User: The target is an HTH merR-type domain-containing protein from Hyphomicrobiales: MTPSLTTVAACRVAGIHRDRFNEFVAAGAYRCAPSTTAGRARTFAPDDILGISIFRDLMADGMTAAAAGEIACAVAEAAKANPQALAISYVRTWQTATGWTLDGTAHPTDELPAPAEWNSAGERKETITRMMTFNVSLLRDLIAKRIEKERPIIGGEG

The starting design is a 66-residue minibinder: SITFREFIRLQLKLFKKARESKNPSAVVRIDTDFFPSDDPDSEIARVDPKKLNGSTIRLEVLISRR

How does it sit?

Expert: The structures are computed, as is every judgment of whether a change strengthens, weakens or maintains binding. The binder's first strand pairs with the target's strand from Thr129 onward, holding binder Arg29 against target Asp61, and binder Asp31 and Asp33 against target Arg130. The binder's first helix lies alongside, covering target Leu86, Thr109 and Met131.

User: In the first trial, what's F4Y/A18E/D31W/D33S likely to do to binding?

Expert: Likely diminish it greatly. Binder Tyr4 gains a hydrogen bond to target Pro113's backbone but leaves Leu112, while binder Glu18 remains marginal. Replacing both aspartates removes their salt bridges to target Arg130, a plausible cost, though the changes aren't tested separately.

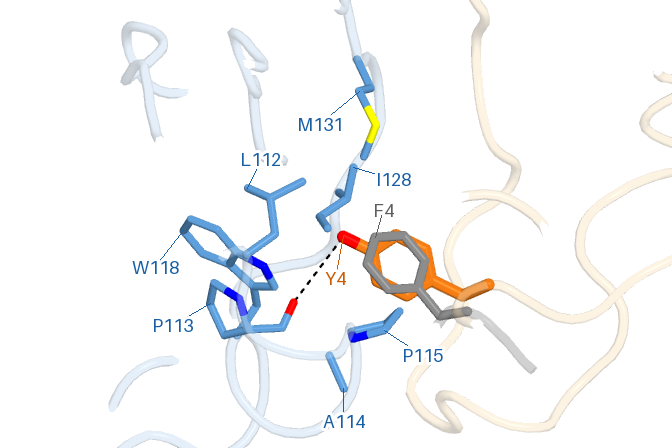
F4Y near target Leu112, Pro113 and Pro115, with the old side chain gray, the new one orange and target residues blue. Each close-up shows one of several predicted models, with close polar atoms joined by dashes; the text follows the consensus of the predictions, so the two can differ.

User: If we make K16R, do we lose affinity?

Expert: No, predicted affinity holds. Arg16 in the binder's helix rests on target Leu86, which lysine only grazes, but this brings no evident benefit. The starting design remains the parent.

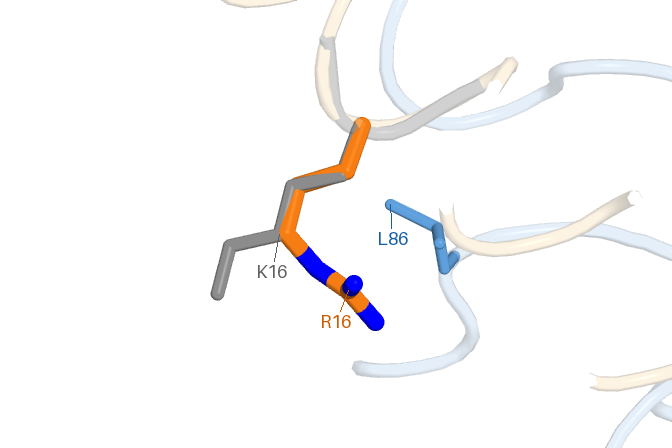
K16R beside target Leu86.

User: Should L12Y/R19T/D31T/R65Q bind worse than the parent?

Expert: Yes, it should be far worse. Binder Tyr12 trades target Leu86 for Ala87 and a hydrogen bond to Asp110's backbone. The binder's threonines give up salt bridges to target Asp141 and Arg130, and its Gln65 only brushes the target. The blame can't be divided.

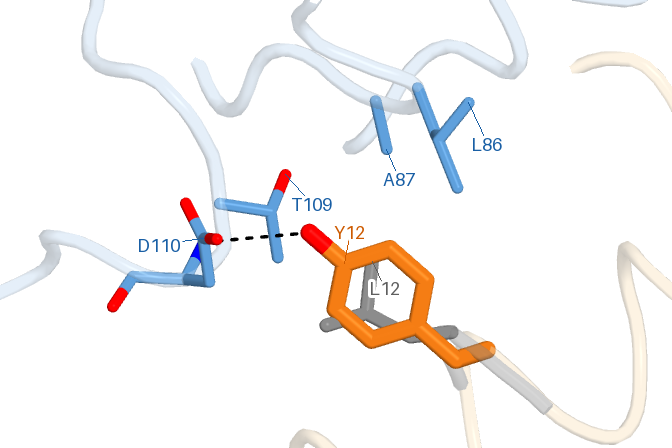
L12Y among target Leu86, Ala87, Thr109 and Asp110.

User: Would Q11H be expected to bind less well than the parent?

Expert: No, comparable binding is expected. Binder Gln11 hydrogen-bonds to target Thr133, whereas histidine packs against Thr133 and Met131. That bond seems replaceable, and the parent stays.

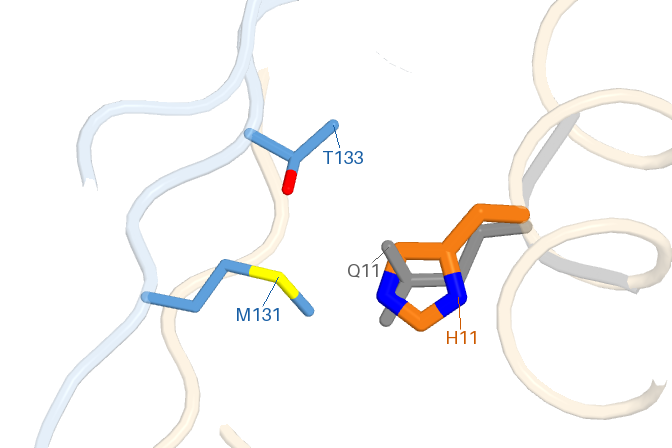
Q11H beside target Met131 and Thr133.

User: Pick the word for I8Y/R19A/A26W/F34Y: stronger or weaker?

Expert: Weaker by far, in the prediction, with no reliable pose to inspect. In the parent, binder Ile8 and Phe34 both lie against target Met131. Larger, more polar tyrosines may fit poorly there, but that is conjecture.

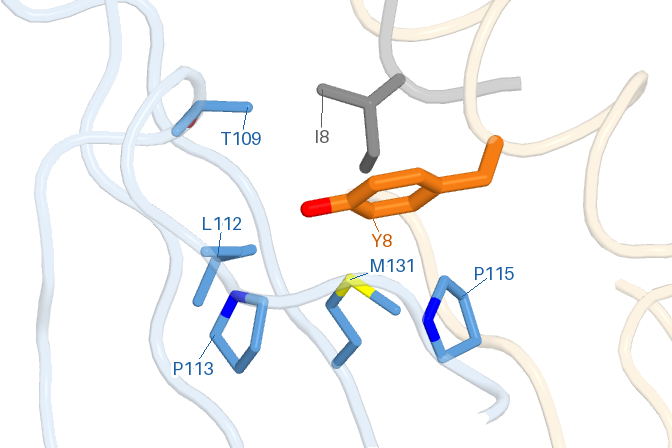
I8Y with target Thr109, Leu112 and Met131.

User: What's F15A/A18S/V28H/T32I likely to do?

Expert: Likely enhance binding, making this the new parent. Binder Ala15 gives up the ring's contacts with target Ala87, Thr133 and Phe134 but touches Leu86. Binder His28 keeps the backbone pairing with target Asn135, and binder Ser18 stays peripheral. Binder Ile32 adds nonpolar packing on target Met131, and binder Arg29 gains a salt bridge to target Asp57. No single change can claim the credit.

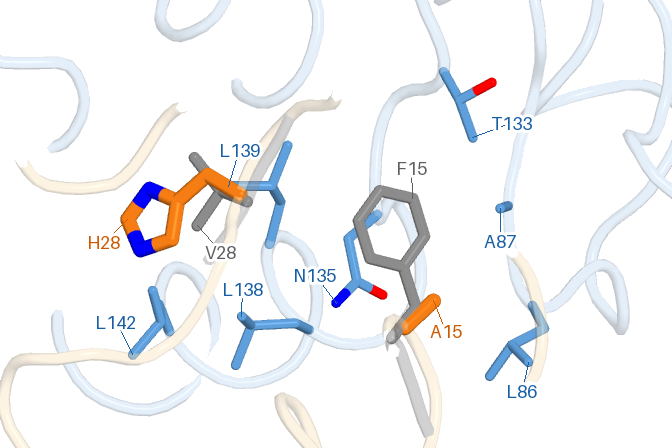
V28H and F15A near target Leu86, Asn135 and Leu139.

User: Does adding E43V cost affinity?

Expert: No, predicted affinity rises, and the change is carried forward. Binder Glu43 only grazes target Pro115, and valine makes no lasting contact, so direct contacts don't explain it. Valine may suit the binder's second strand better. Elsewhere, binder Phe4 reaches target Trp118, and binder Lys22 reaches target Leu138 and Asp141.

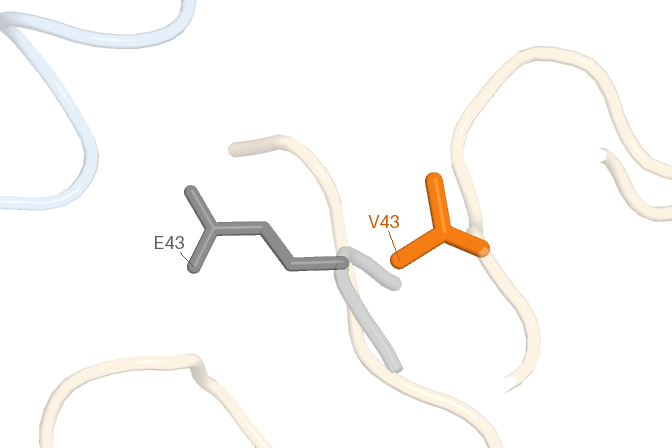
E43V, with the old binder overlaid on the new pose and no target residue near enough to draw.

User: Should A15S/S18M/R29P/R65L bind less well than this parent?

Expert: Yes, it should fall far behind. Binder Pro29 loses arginine's salt bridges to target Asp57 and Asp61, and proline generally suits strands poorly. Binder Leu65 loses a backbone hydrogen bond to target Asn119. Binder Ser15 and Met18 keep similar contacts, though that doesn't prove them harmless.

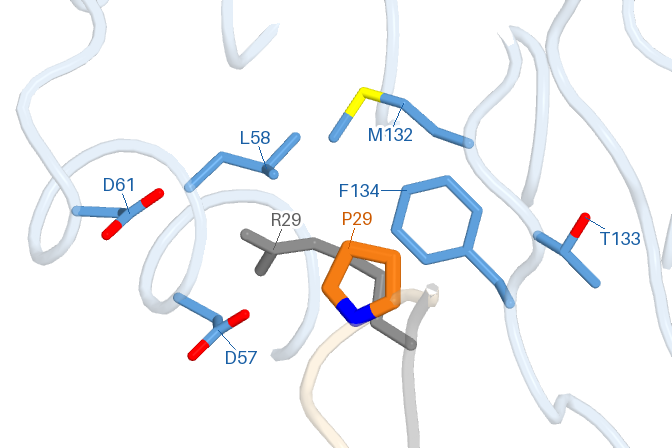
R29P facing target Asp57, Leu58 and Asp61.

User: Would one anticipate a drop with I8T/A15P/L52F/R65K?

Expert: Yes, a large drop is anticipated, and the pose moves. Binder Thr8 no longer covers target Thr109 and Met131, while binder Phe52 and Lys65 lose hold of target Leu142 and Asn119, respectively. Proline at 15 may also distort the binder's helix.

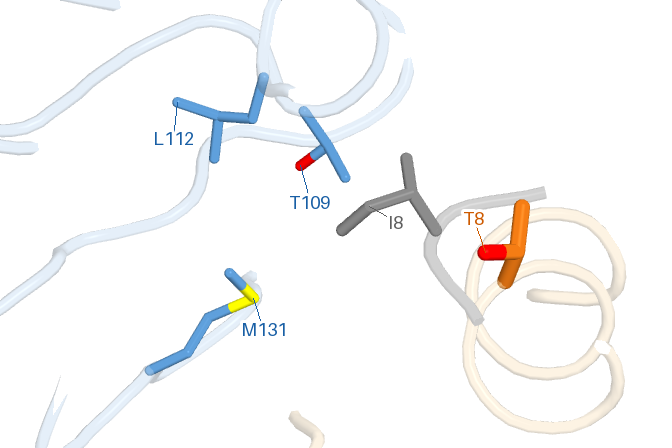
I8T near target Thr109, Leu112 and Met131.

User: Stronger or weaker for Q11H/L12Y/A15R/I30H?

Expert: Much weaker, as modelled, and the binder finds no convincing placement. Q11H alone is tolerated in the starting design, so suspicion falls on the others. Tyrosine and arginine may crowd the helix face that meets target Leu86, while histidine makes a nonpolar position in the binder's pairing strand more polar.

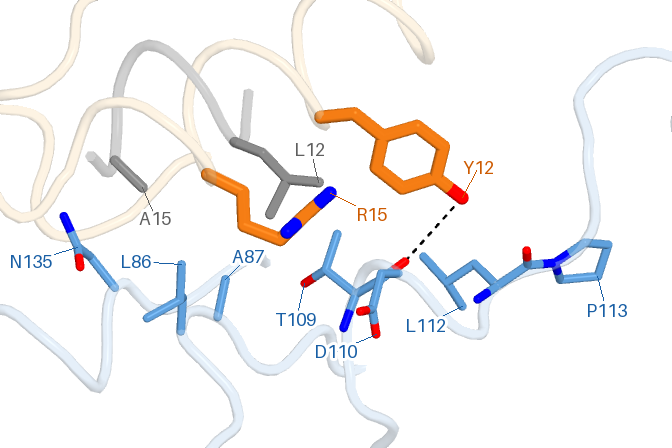
L12Y and A15R with target Leu86, Asp110 and Asn135.

User: What's the likely effect of A15T/H28D/R29M/I32M?

Expert: Likely a steep loss of binding, with a shifted pose. Binder Asp28 adds a hydrogen bond to target Asn135, and binder Met32 still covers target Met131. However, binder Thr15 leaves target Leu86, and binder Met29, though still on target Met132 and Phe134, has no charge for Asp57 and Asp61.

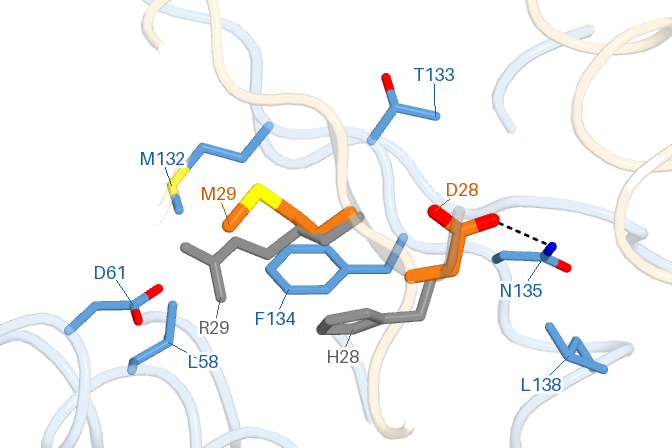
R29M and H28D near target Asp61, Phe134 and Asn135.

User: If we make R5I/L12Q/D31A/R65E, does affinity fall?

Expert: Yes, sharply in the prediction, and no pose is trustworthy. Reasoning from the parent, binder Gln12 puts a polar group where leucine covers target Leu86 and Thr109, and binder Ala31 cannot form a salt bridge with target Arg130. Either could matter, as could the other changes.

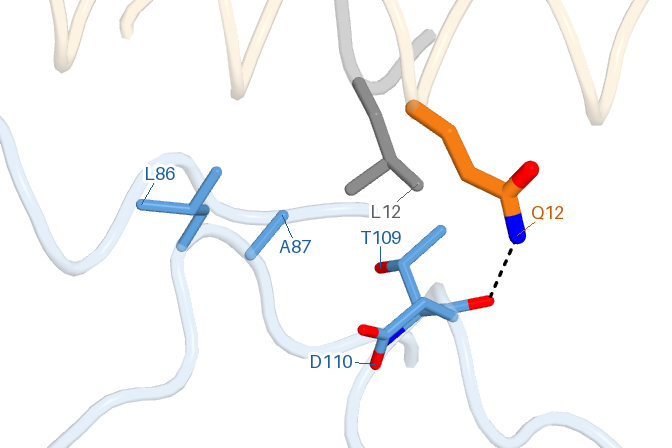
L12Q with target Leu86, Thr109 and Asp110.

User: Should Q11L/I32T/S37A/P49I bind worse than the parent?

Expert: No, it should bind about equally, so the parent stays. Binder Leu11 drops the hydrogen bond to target Thr133, again suggesting it is dispensable. Binder Thr32 still pairs with and packs against target Met131, and binder positions 37 and 49 make no lasting target contact.

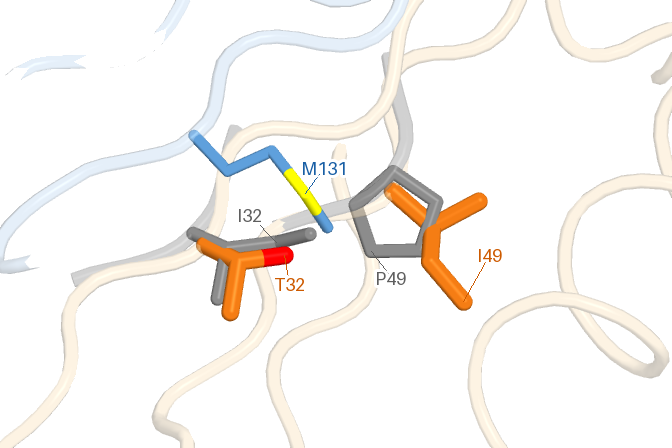
I32T and P49I, with target Met131.

User: Would one anticipate A15F/K16R/I32T/R66S binding less well?

Expert: No, similar binding is anticipated, and the parent is unchanged. Binder Phe15 regains target Ala87, Thr133 and Phe134, while binder Thr32 keeps only its backbone pairing with target Met131. Binder Arg16 stays on target Leu86, and binder Ser66 is marginal. Two earlier changes are reversed here, so neither looks essential.

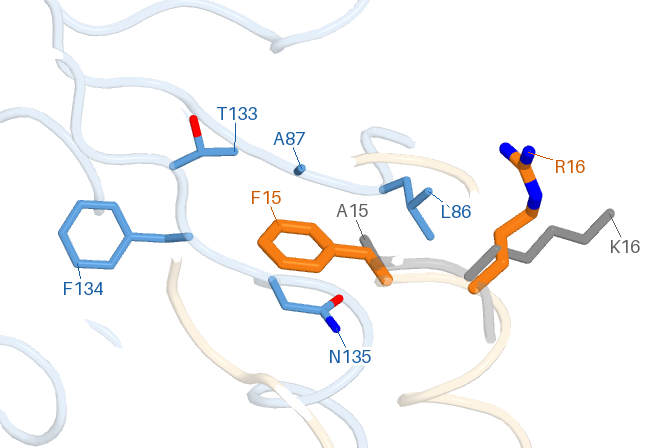
A15F and K16R near target Leu86, Ala87 and Phe134.

User: And A15S alone: stronger or weaker?

Expert: Far weaker, by prediction. Binder Ala15 touches target Leu86 and makes a backbone hydrogen bond to Asn135. Serine still bonds to Asn135 but leaves Leu86, and the pose shifts, pulling binder Leu12 off it too. Since alanine and phenylalanine both serve, polarity seems a likelier problem than size, and serine also favors helices less.

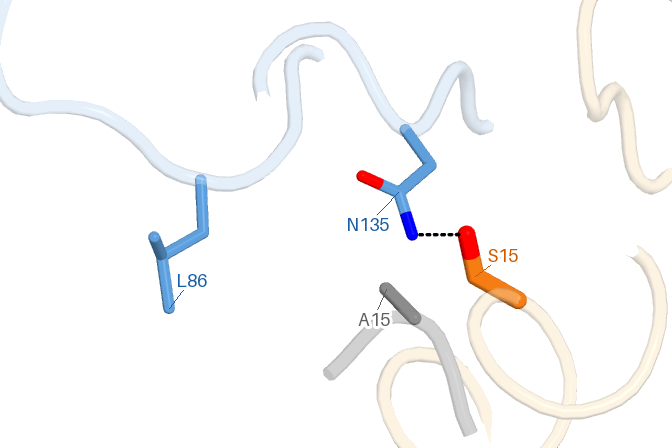
A15S with target Leu86 and Asn135.

User: What's R19L/V27L/H28S/I30H likely to do to binding?

Expert: Likely weaken it severely. Binder Leu19 loses the salt bridge to target Asp141, and binder Leu27 loses a backbone hydrogen bond to target Asn135. Binder Ser28 and His30 keep the strand pairing, yet the binder's Phe4 and Ile8 come off target Met131. The cause isn't isolated.

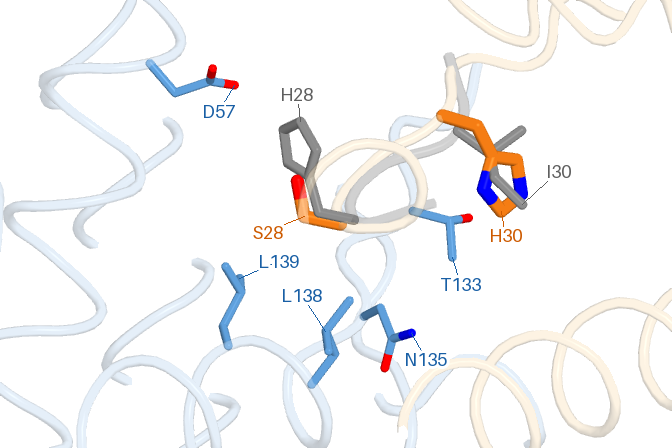
H28S and I30H near target Thr133, Asn135 and Leu139.

User: Do we lose affinity with K50Y?

Expert: Yes, predicted affinity falls. Lys50, on the binder's second strand, forms a salt bridge with target Asp61, which neutral tyrosine hardly reaches. This acidic patch appears to favor a positive partner.

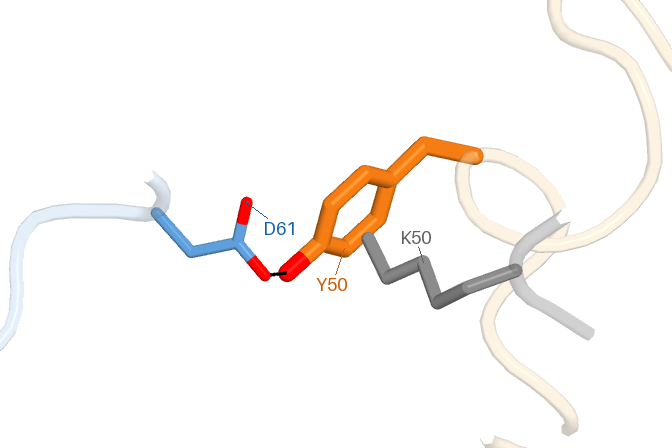
K50Y beside target Asp61, with the old binder overlaid on the new pose.

User: Should R19L alone bind worse than the parent?

Expert: No, it should be about the same, and the parent stays. Binder Leu19 loses the salt bridge to target Asp141 but still packs on Ser137 and Leu138. That bridge seems optional, so R19L by itself probably doesn't explain the earlier combined loss.

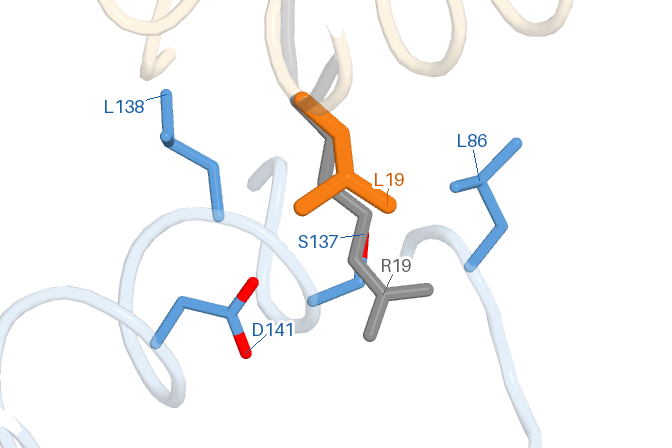
R19L near target Ser137, Leu138 and Asp141.

User: Which design comes out best overall?

Expert: The one carrying F15A/A18S/V28H/T32I/E43V, which has a confidently modelled interface and is predicted to bind better than the start: SITFREFIRLQLKLAKKSRESKNPSAVHRIDIDFFPSDDPDSVIARVDPKKLNGSTIRLEVLISRR

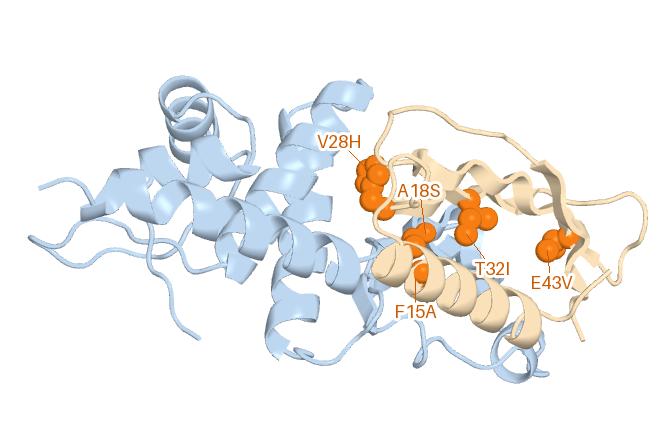
The final complex, with the target pale blue, the binder pale orange and side chains differing from the start as orange spheres.

User: What does this target want from a binder?

Expert: The predictions favor a binder strand, residues 28 to 34, paired with the target's backbone from Thr129 to Asn135. Beside it, they favor nonpolar binder side chains: Phe4, Ile8 and Phe34 around target Met131, and Leu12 on target Leu86. Binder position 15 takes alanine or phenylalanine, and valine is preferred to glutamate at 43.

They also favor matched charges, with binder Arg29 and Lys50 at the target's acidic Asp57 and Asp61 patch, and binder Asp31 and Asp33 at target Arg130. Of these, only Lys50 is tested alone. Binder positions 11, 16, 19 and 32 tolerate some variation.

The clearest things to avoid in the binder are serine at 15 and tyrosine at 50. Replacing Ile8, Leu12, Arg29, Ile30 or Asp31 also looks risky, though that evidence comes only from combined changes.